Tuning a nanobody against an ADP-ribosylation factor

The surface this nanobody covers is a largely hydrophobic helical stretch, together with the loop leading into it, a neighboring loop and strand, and part of the N-terminal region. It belongs to an ADP-ribosylation factor from Porphyridiaceae. All structures here, and all judgments of whether a change helps or hurts binding, are computed rather than measured.

Target: MGGAMSTAYVDRYRQRNQKSGRRGILIIGLDGAGKTTVTYQITLGKHVNTVPTMGHNKESMKYEGRKLDLFDVGGSMLVRETWRLYARAADAIIFVVDSADTARLEEAALTLKKLFYTDEQLKKPNPGLANTTLLILANKQDAPGALPSSKIERYFEPDSLPCRAAQVVPCDARSGENIQAGLMWLVNEI

Starting nanobody: QVQLQESGGGLVQAGGSLRLSCAASGTTISRSIMGWYRQAPGKERELVAGITFEGLTLYADSVKSRFTISRDNAKNTVYLQMNSLKPEDTAVYYCAANPESNPSSEYWGQGTQVTVSS

The two are predicted to dock like this:
Amino acid sequence: MGGAMSTAYVDRYRQRNQKSGRRGILIIGLDGAGKTTVTYQITLGKHVNTVPTMGHNKESMKYEGRKLDLFDVGGSMLVRETWRLYARAADAIIFVVDSADTARLEEAALTLKKLFYTDEQLKKPNPGLANTTLLILANKQDAPGALPSSKIERYFEPDSLPCRAAQVVPCDARSGENIQAGLMWLVNEI
Amino acid sequence: QVQLQESGGGLVQAGGSLRLSCAASGTTISRSIMGWYRQAPGKERELVAGITFEGLTLYADSVKSRFTISRDNAKNTVYLQMNSLKPEDTAVYYCAANPESNPSSEYWGQGTQVTVSS
């Protein structure tokens, strides 16, 4: 079973979802960024008893009449290799960033950027993600030393990414601050 | 305790084939993301092939169409079939696992040497 079969499988998965009115959202980020807390805030009181077929921690929900599948995958080295495959299966990406872990911001930005290119020199856009909507959640704004969204934007340069739309939203997943505003923007774009 | 045991490495002529095996214990491979990495002298370790929980596969461009990752869930073993081997495939090959039950951890085998002579 080769890579070409895997690509065809994820393309069919996305097409089936879209035809049924369902949208996929991939939730990723480096370890420790707060993905689980973000997923909790997104799904709070909105769970639907369905199980998506992709990813580790899978959640299904309704949001403003839309059916959403949330794919929460890990951020370890081997797992990051699978992100490009899962991202192609989704309509949107939520990338969770620890705004206070300034030592890893450059790593996080490069890791995300690599998804959108097929080559090592980051010059050949990934056509599988050209219509993907990207929400970068600059999380942990409550933590000491957290950088404001304007500085997070300098690392990530969302407007330069070859995708449909990208935005950075500062948030505090523990309190839920700005999570729903970010989600509303994302869902309106997909 | 998760343990990964590679086997099947060796010396082979260019154009030849080898099949690497990775027997796992302490985890179930069907509930792990499994991968093969390689490291040549003086180079960084690089992903060669991977297989997800769903059985979806991914390959490095340098080995695409020549290498095939597969698994036998009953034997709890992951394979790497390597065809049309080239001298640049010479490296130590490592099996890696990321279990669903402990997703923050990655486990590695000891490695098996593959040497492709011209």

Residues are numbered sequentially along each chain, without an antibody scheme. At the start, the binder's CDR1 loop rests Ile33 against target Leu78, Val79 and Thr82. CDR2 stretches from the target's His56 and Tyr86 to its N-terminus, while CDR3 hydrogen bonds to target Ser76 through Asn98 and Glu106. Each design is built on and compared with the best so far, called the reference.

The verdict on Gly55Asp/Asn98Thr is greatly reduced predicted binding. Binder Gly55, in CDR2, has no lasting contact, but Asn98 bonds to target Ser76 and touches Val79. The variant cannot be placed reliably. Threonine may be too short to keep that bond, or CDR2 may need glycine's flexibility.

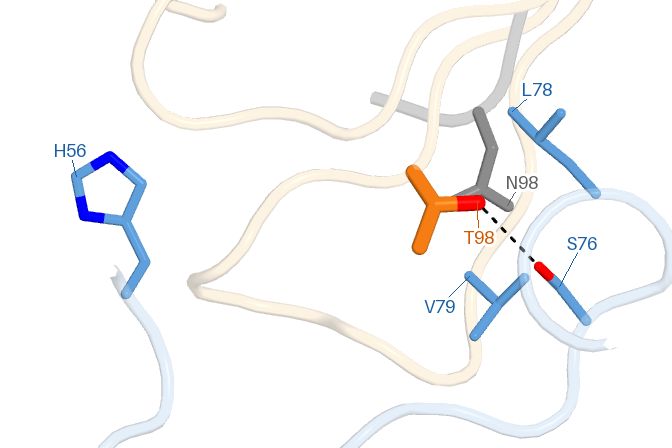
Asn98Thr near target His56, Ser76 and Val79, with the old side chain gray, the new one orange and target residues blue. These views use one predicted model apiece and draw its polar contacts as dashes; the discussion ignores those that don't recur across predictions.

Carrying Gly55Arg/Pro103Leu, the nanobody is predicted to bind far more weakly than the reference. Pro103, in CDR3, only grazes target Ser76, and no dependable complex emerges, so contacts do not explain the loss. Glycine and proline both shape backbones, and replacing either might distort its loop.

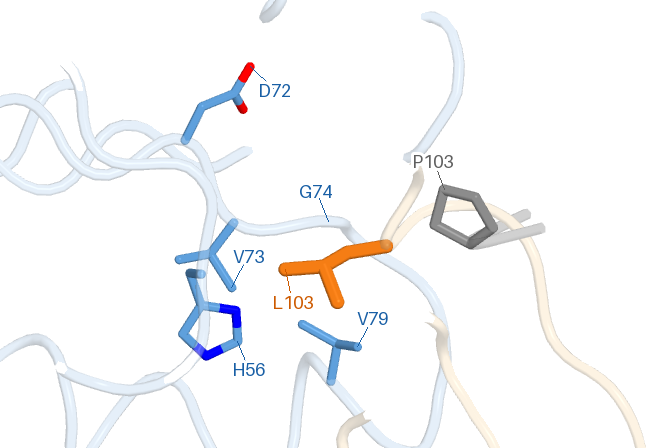
Pro103Leu beside target His56, Gly74 and Val79.

If Leu58Thr/Glu106Asp is made, the nanobody is expected to bind better. Asp106 keeps glutamate's hydrogen bonds to target Ser76 and the backbone of Met77 and Leu78. Exposed backbone NH groups at the start of a helix suit a carboxylate, and the shorter side chain may hold it there more firmly. In CDR2, Leu58 lies against target Glu81 and Thr82, whereas threonine just brushes Glu81 and Leu85. Binder Leu56 also gains contact with target Val10. Either substitution could be responsible, and both enter the new reference.

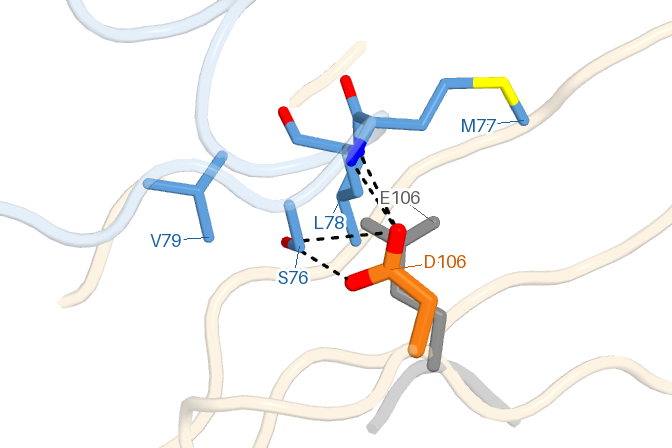
Glu106Asp at target Ser76, Met77 and Leu78.

For Leu56Val/Asp106Arg, the computed verdict is sharply reduced binding. In the reference, Leu56 reaches target Ser6, Tyr9 and Val10, and Asp106 caps the helix. The variant has no trustworthy placement, but valine has less reach, and arginine would bring a positive charge to a helix end that favors a negative one.

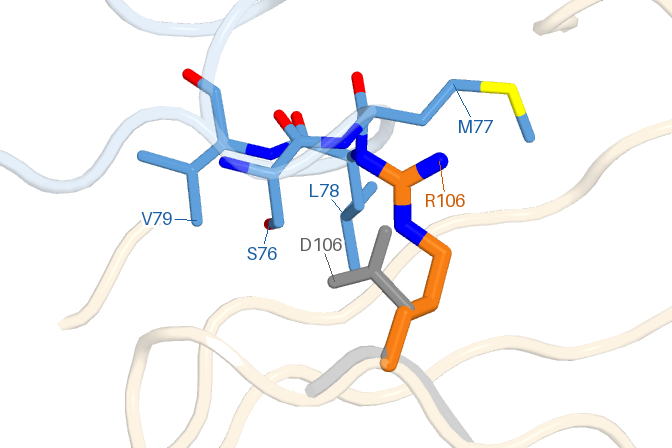
Asp106Arg, laid onto the reference pose, by target Ser76, Met77 and Leu78.

With Ile33Gln/Gly35Gln, the design is modelled as a much weaker binder. Ile33 ordinarily sits against target Leu78, Val79 and Thr82, with Gly35 just meeting Leu78. The new contacts are uncertain, though two polar CDR1 side chains plausibly match this greasy patch poorly.

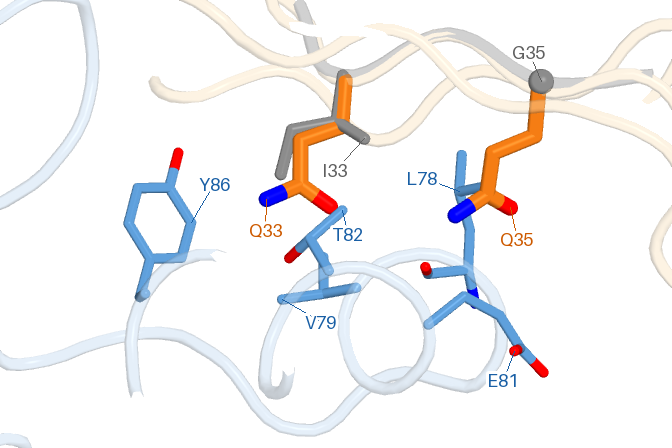
Ile33Gln/Gly35Gln, laid onto the reference pose, facing target Leu78, Val79 and Thr82.

If Met34Ile/Phe53Thr is made, predicted binding stays about the same, and the reference is kept. Binder position 34 scarcely meets target Leu78 with either residue. Phe53, in CDR2, covers target Met54, Gly55 and His56, while threonine only skims Gly55. The ring therefore seems dispensable, unless Ile34 compensates for it.

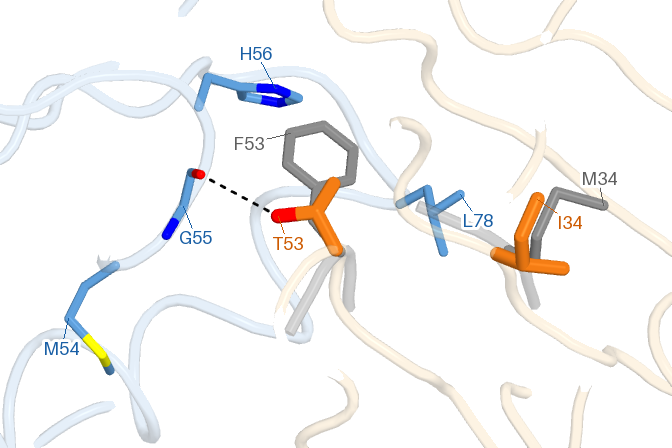
Met34Ile/Phe53Thr with target Met54, Gly55, His56 and Leu78.

The verdict on Phe53Leu/Asp106Asn is a large predicted loss of binding. These positions normally contact the target's Met54 to His56 segment and the start of its Met77 helix, but the variant finds no convincing pose. Asparagine keeps aspartate's size without its charge, so a weakened helix cap is a reasonable suspect, although Leu53 may contribute.

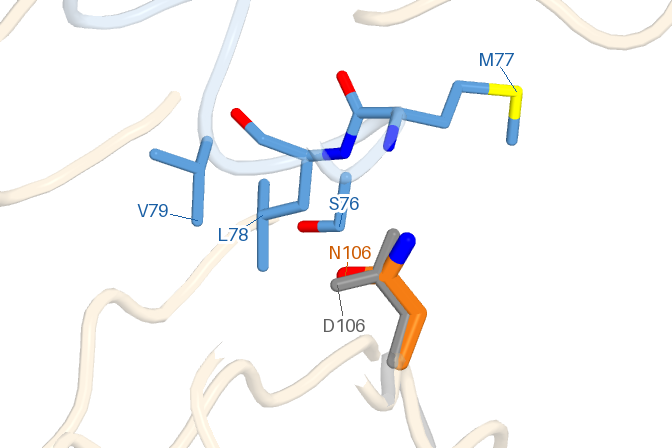
Asp106Asn, laid onto the reference pose, next to target Ser76, Met77 and Leu78.

Carrying Glu54Gln/Thr57Glu, the nanobody is expected to be a weaker binder. Glu54 hydrogen bonds to target Tyr86, whereas glutamine turns to the backbone of target Thr53 and Met54. Binder position 57 trades its backbone bond to target Ser6 for contact with Gly2 and a bond to the Gly3 backbone. The new CDR2 bonds apparently fail to repay the old ones.

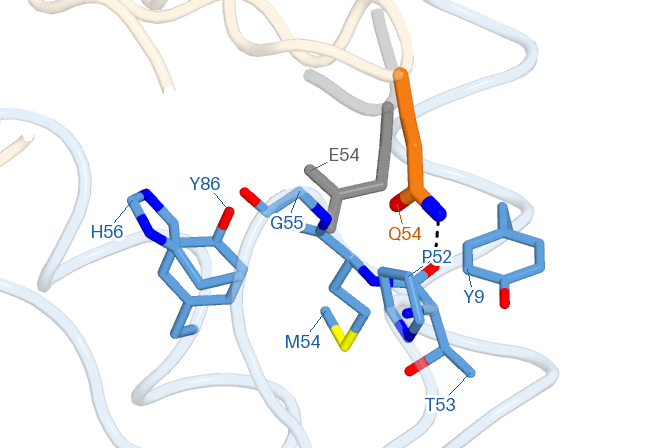
Glu54Gln among target Thr53, Met54 and Tyr86.

Make Phe53His/Asn98His, and the nanobody is predicted to bind far worse. No reliable structure shows what replaces the contact of Phe53 with target His56, or the bond from Asn98 to target Ser76. Histidine can hydrogen bond, but its ring may not fit where the small amide does.

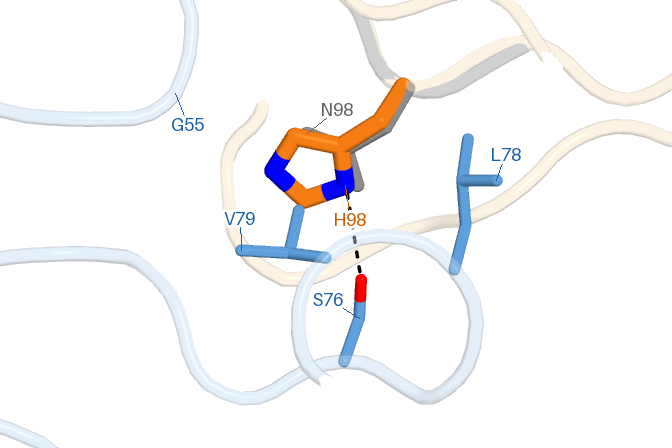
Asn98His near target Ser76, Leu78 and Val79.

On Gly35Ile/Phe53Leu, the computed verdict is much poorer binding. Ile35 presses against target Leu78, which glycine hardly reaches, and Leu53 retains only target His56. Binder Leu56 picks up target Met54, but Asp106 loses its bond to the target's Met77 backbone. Bulk at position 35 may nudge the helix away from its cap, though the smaller residue at 53 could also matter.

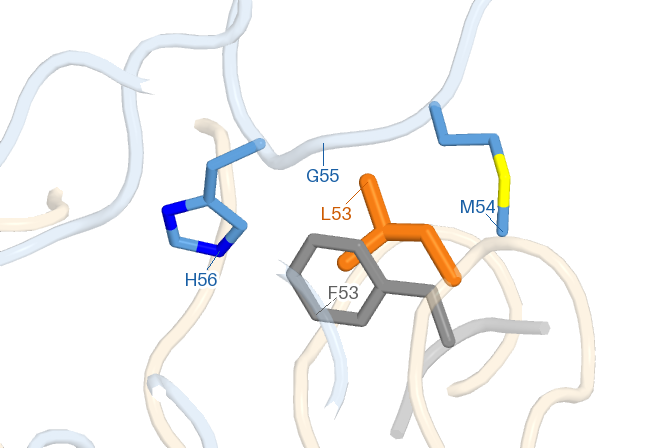
Phe53Leu against target Met54, Gly55 and His56.

Carrying Thr52Lys/Asp106Glu, the design is predicted to be a far weaker binder. Thr52, in CDR2, nestles against target Thr82 and Tyr86, and Asp106 holds the helix end. The variant's placement is unresolved. Since glutamate makes the same capping bonds in the starting design, the long, charged lysine is the likelier cause.

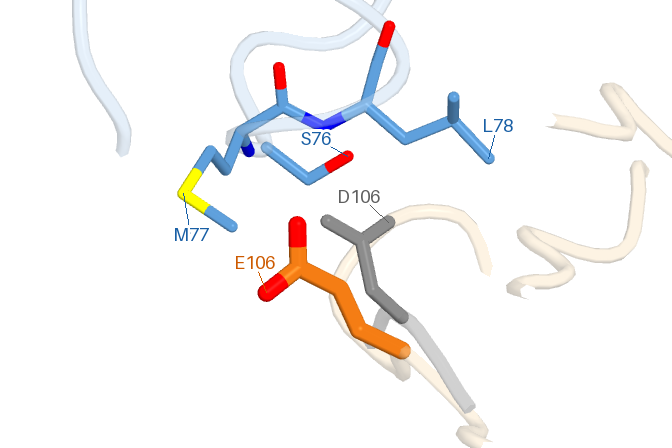
Asp106Glu, laid onto the reference pose, at target Ser76, Met77 and Leu78.

If Glu100Leu/Ser104Asp is made, the nanobody is expected to bind better. Glu100 only grazes target Gly55, but leucine settles against target His56, as does binder Pro103. Position 104 stays in faint contact with target Ser76, and binder Glu54 loses contact with target Met54. Nonpolar CDR3 packing around the histidine ring is a plausible explanation, though Asp104 is not tested alone. Both substitutions join the reference.

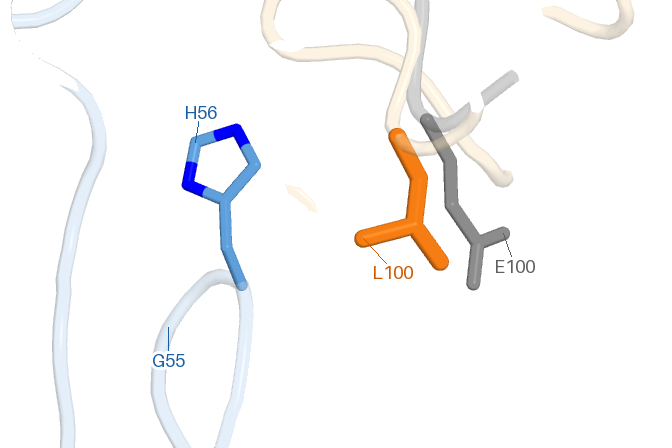
Glu100Leu beside target Gly55 and His56.

The verdict on Thr58Met/Asn98Gln is a steep fall in predicted binding. In the current reference, Thr58 leans on target Leu85, and Asn98 bonds to both target His56 and Ser76. The variant yields no credible complex. Glutamine's extra carbon could misplace the bridging amide, or methionine could crowd the helix.

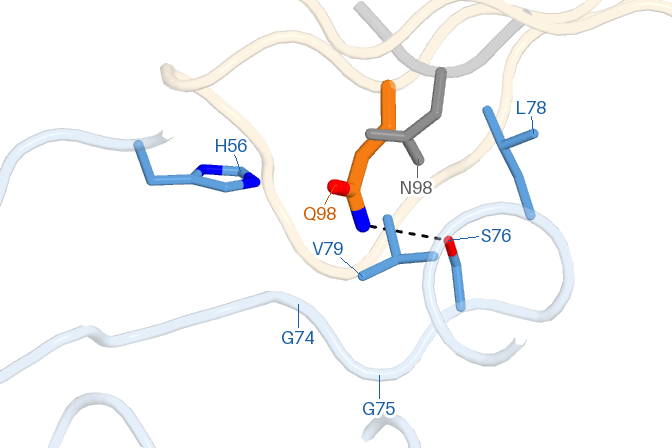
Asn98Gln near target His56, Ser76 and Val79.

With Ile33Asn/Gly35Leu, the nanobody is modelled as binding much more weakly. Ile33 covers target Leu78 and Val79 in the reference, where Gly35 hardly reaches Leu78. The new arrangement is unclear, but asparagine offers less hydrophobic surface, and leucine may occupy space the target needs.

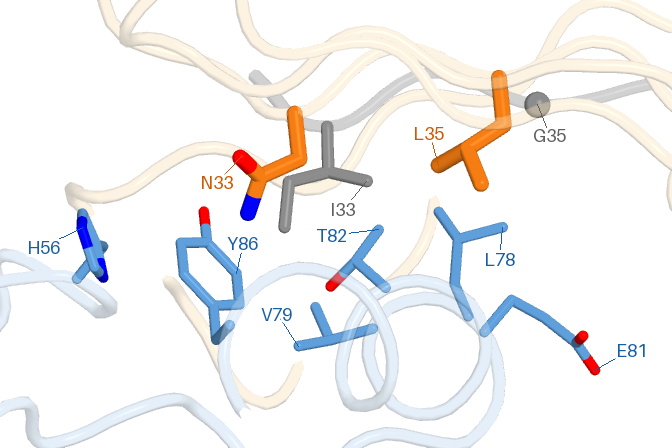
Ile33Asn/Gly35Leu facing target Leu78, Val79 and Thr82.

If Thr52Val/Leu100Phe is made, binding is predicted to be far worse. Val52 keeps contact with target Thr82 but loses Tyr86, while Phe100, like leucine, meets target His56. Elsewhere, binder Glu54 stops packing against target Tyr86, Leu56 leaves target Val10, and Asn98 loses its bond to target His56. The missing hydroxyl, the larger ring or both may shift the whole interface.

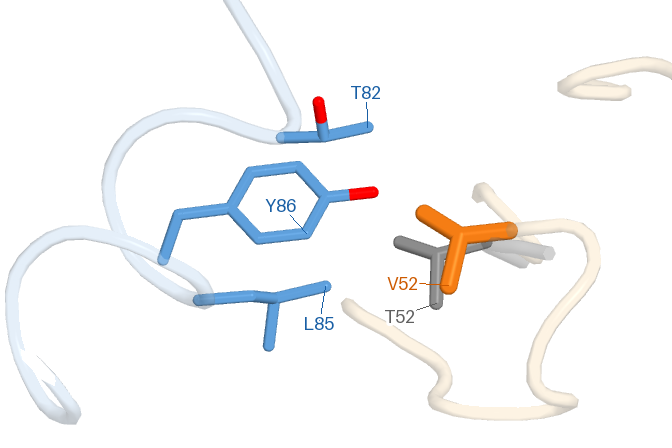
Thr52Val by target Thr82, Leu85 and Tyr86.

The best design overall carries Leu58Thr/Glu100Leu/Ser104Asp/Glu106Asp. It is predicted to bind far better than the starting nanobody, and its interface is modelled with confidence.

Final nanobody: QVQLQESGGGLVQAGGSLRLSCAASGTTISRSIMGWYRQAPGKERELVAGITFEGLTTYADSVKSRFTISRDNAKNTVYLQMNSLKPEDTAVYYCAANPLSNPDSDYWGQGTQVTVSS

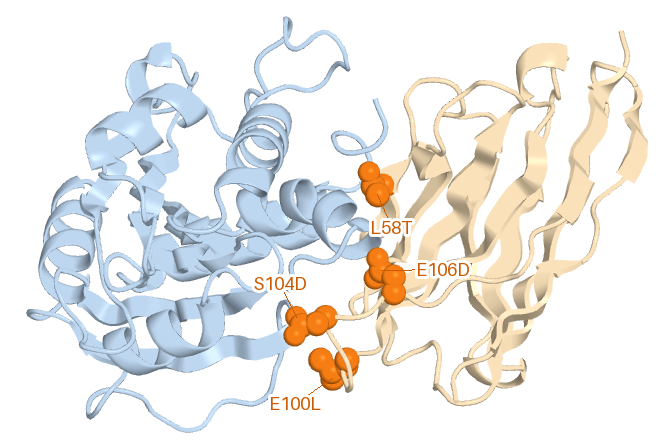
The final complex, with the target pale blue, the binder pale orange and side chains that differ from the start as orange spheres.

For this target, the predictions favor a carboxylate at binder position 106 to cap the helix at target Met77 and Leu78, with aspartate in the best design. They favor Asn98 bridging target His56 and Ser76, and a moderately sized nonpolar residue, Leu100, beside that histidine. The target's Leu78 and Val79 patch appears to want hydrophobic Ile33 and the room left by Gly35. In CDR2, small, polar Thr52 and acidic Glu54 suit target Tyr86, while Leu56 and Thr58 meet target Leu85. Framework residues Tyr37, Leu47 and Trp108 add helix contacts but are untested.

Because the substitutions come in pairs, these preferences are inferences. The predictions argue against removing the negative charge at 106, reshaping the side chain at 98, making 33 polar, enlarging 35 or replacing the binder's Gly55.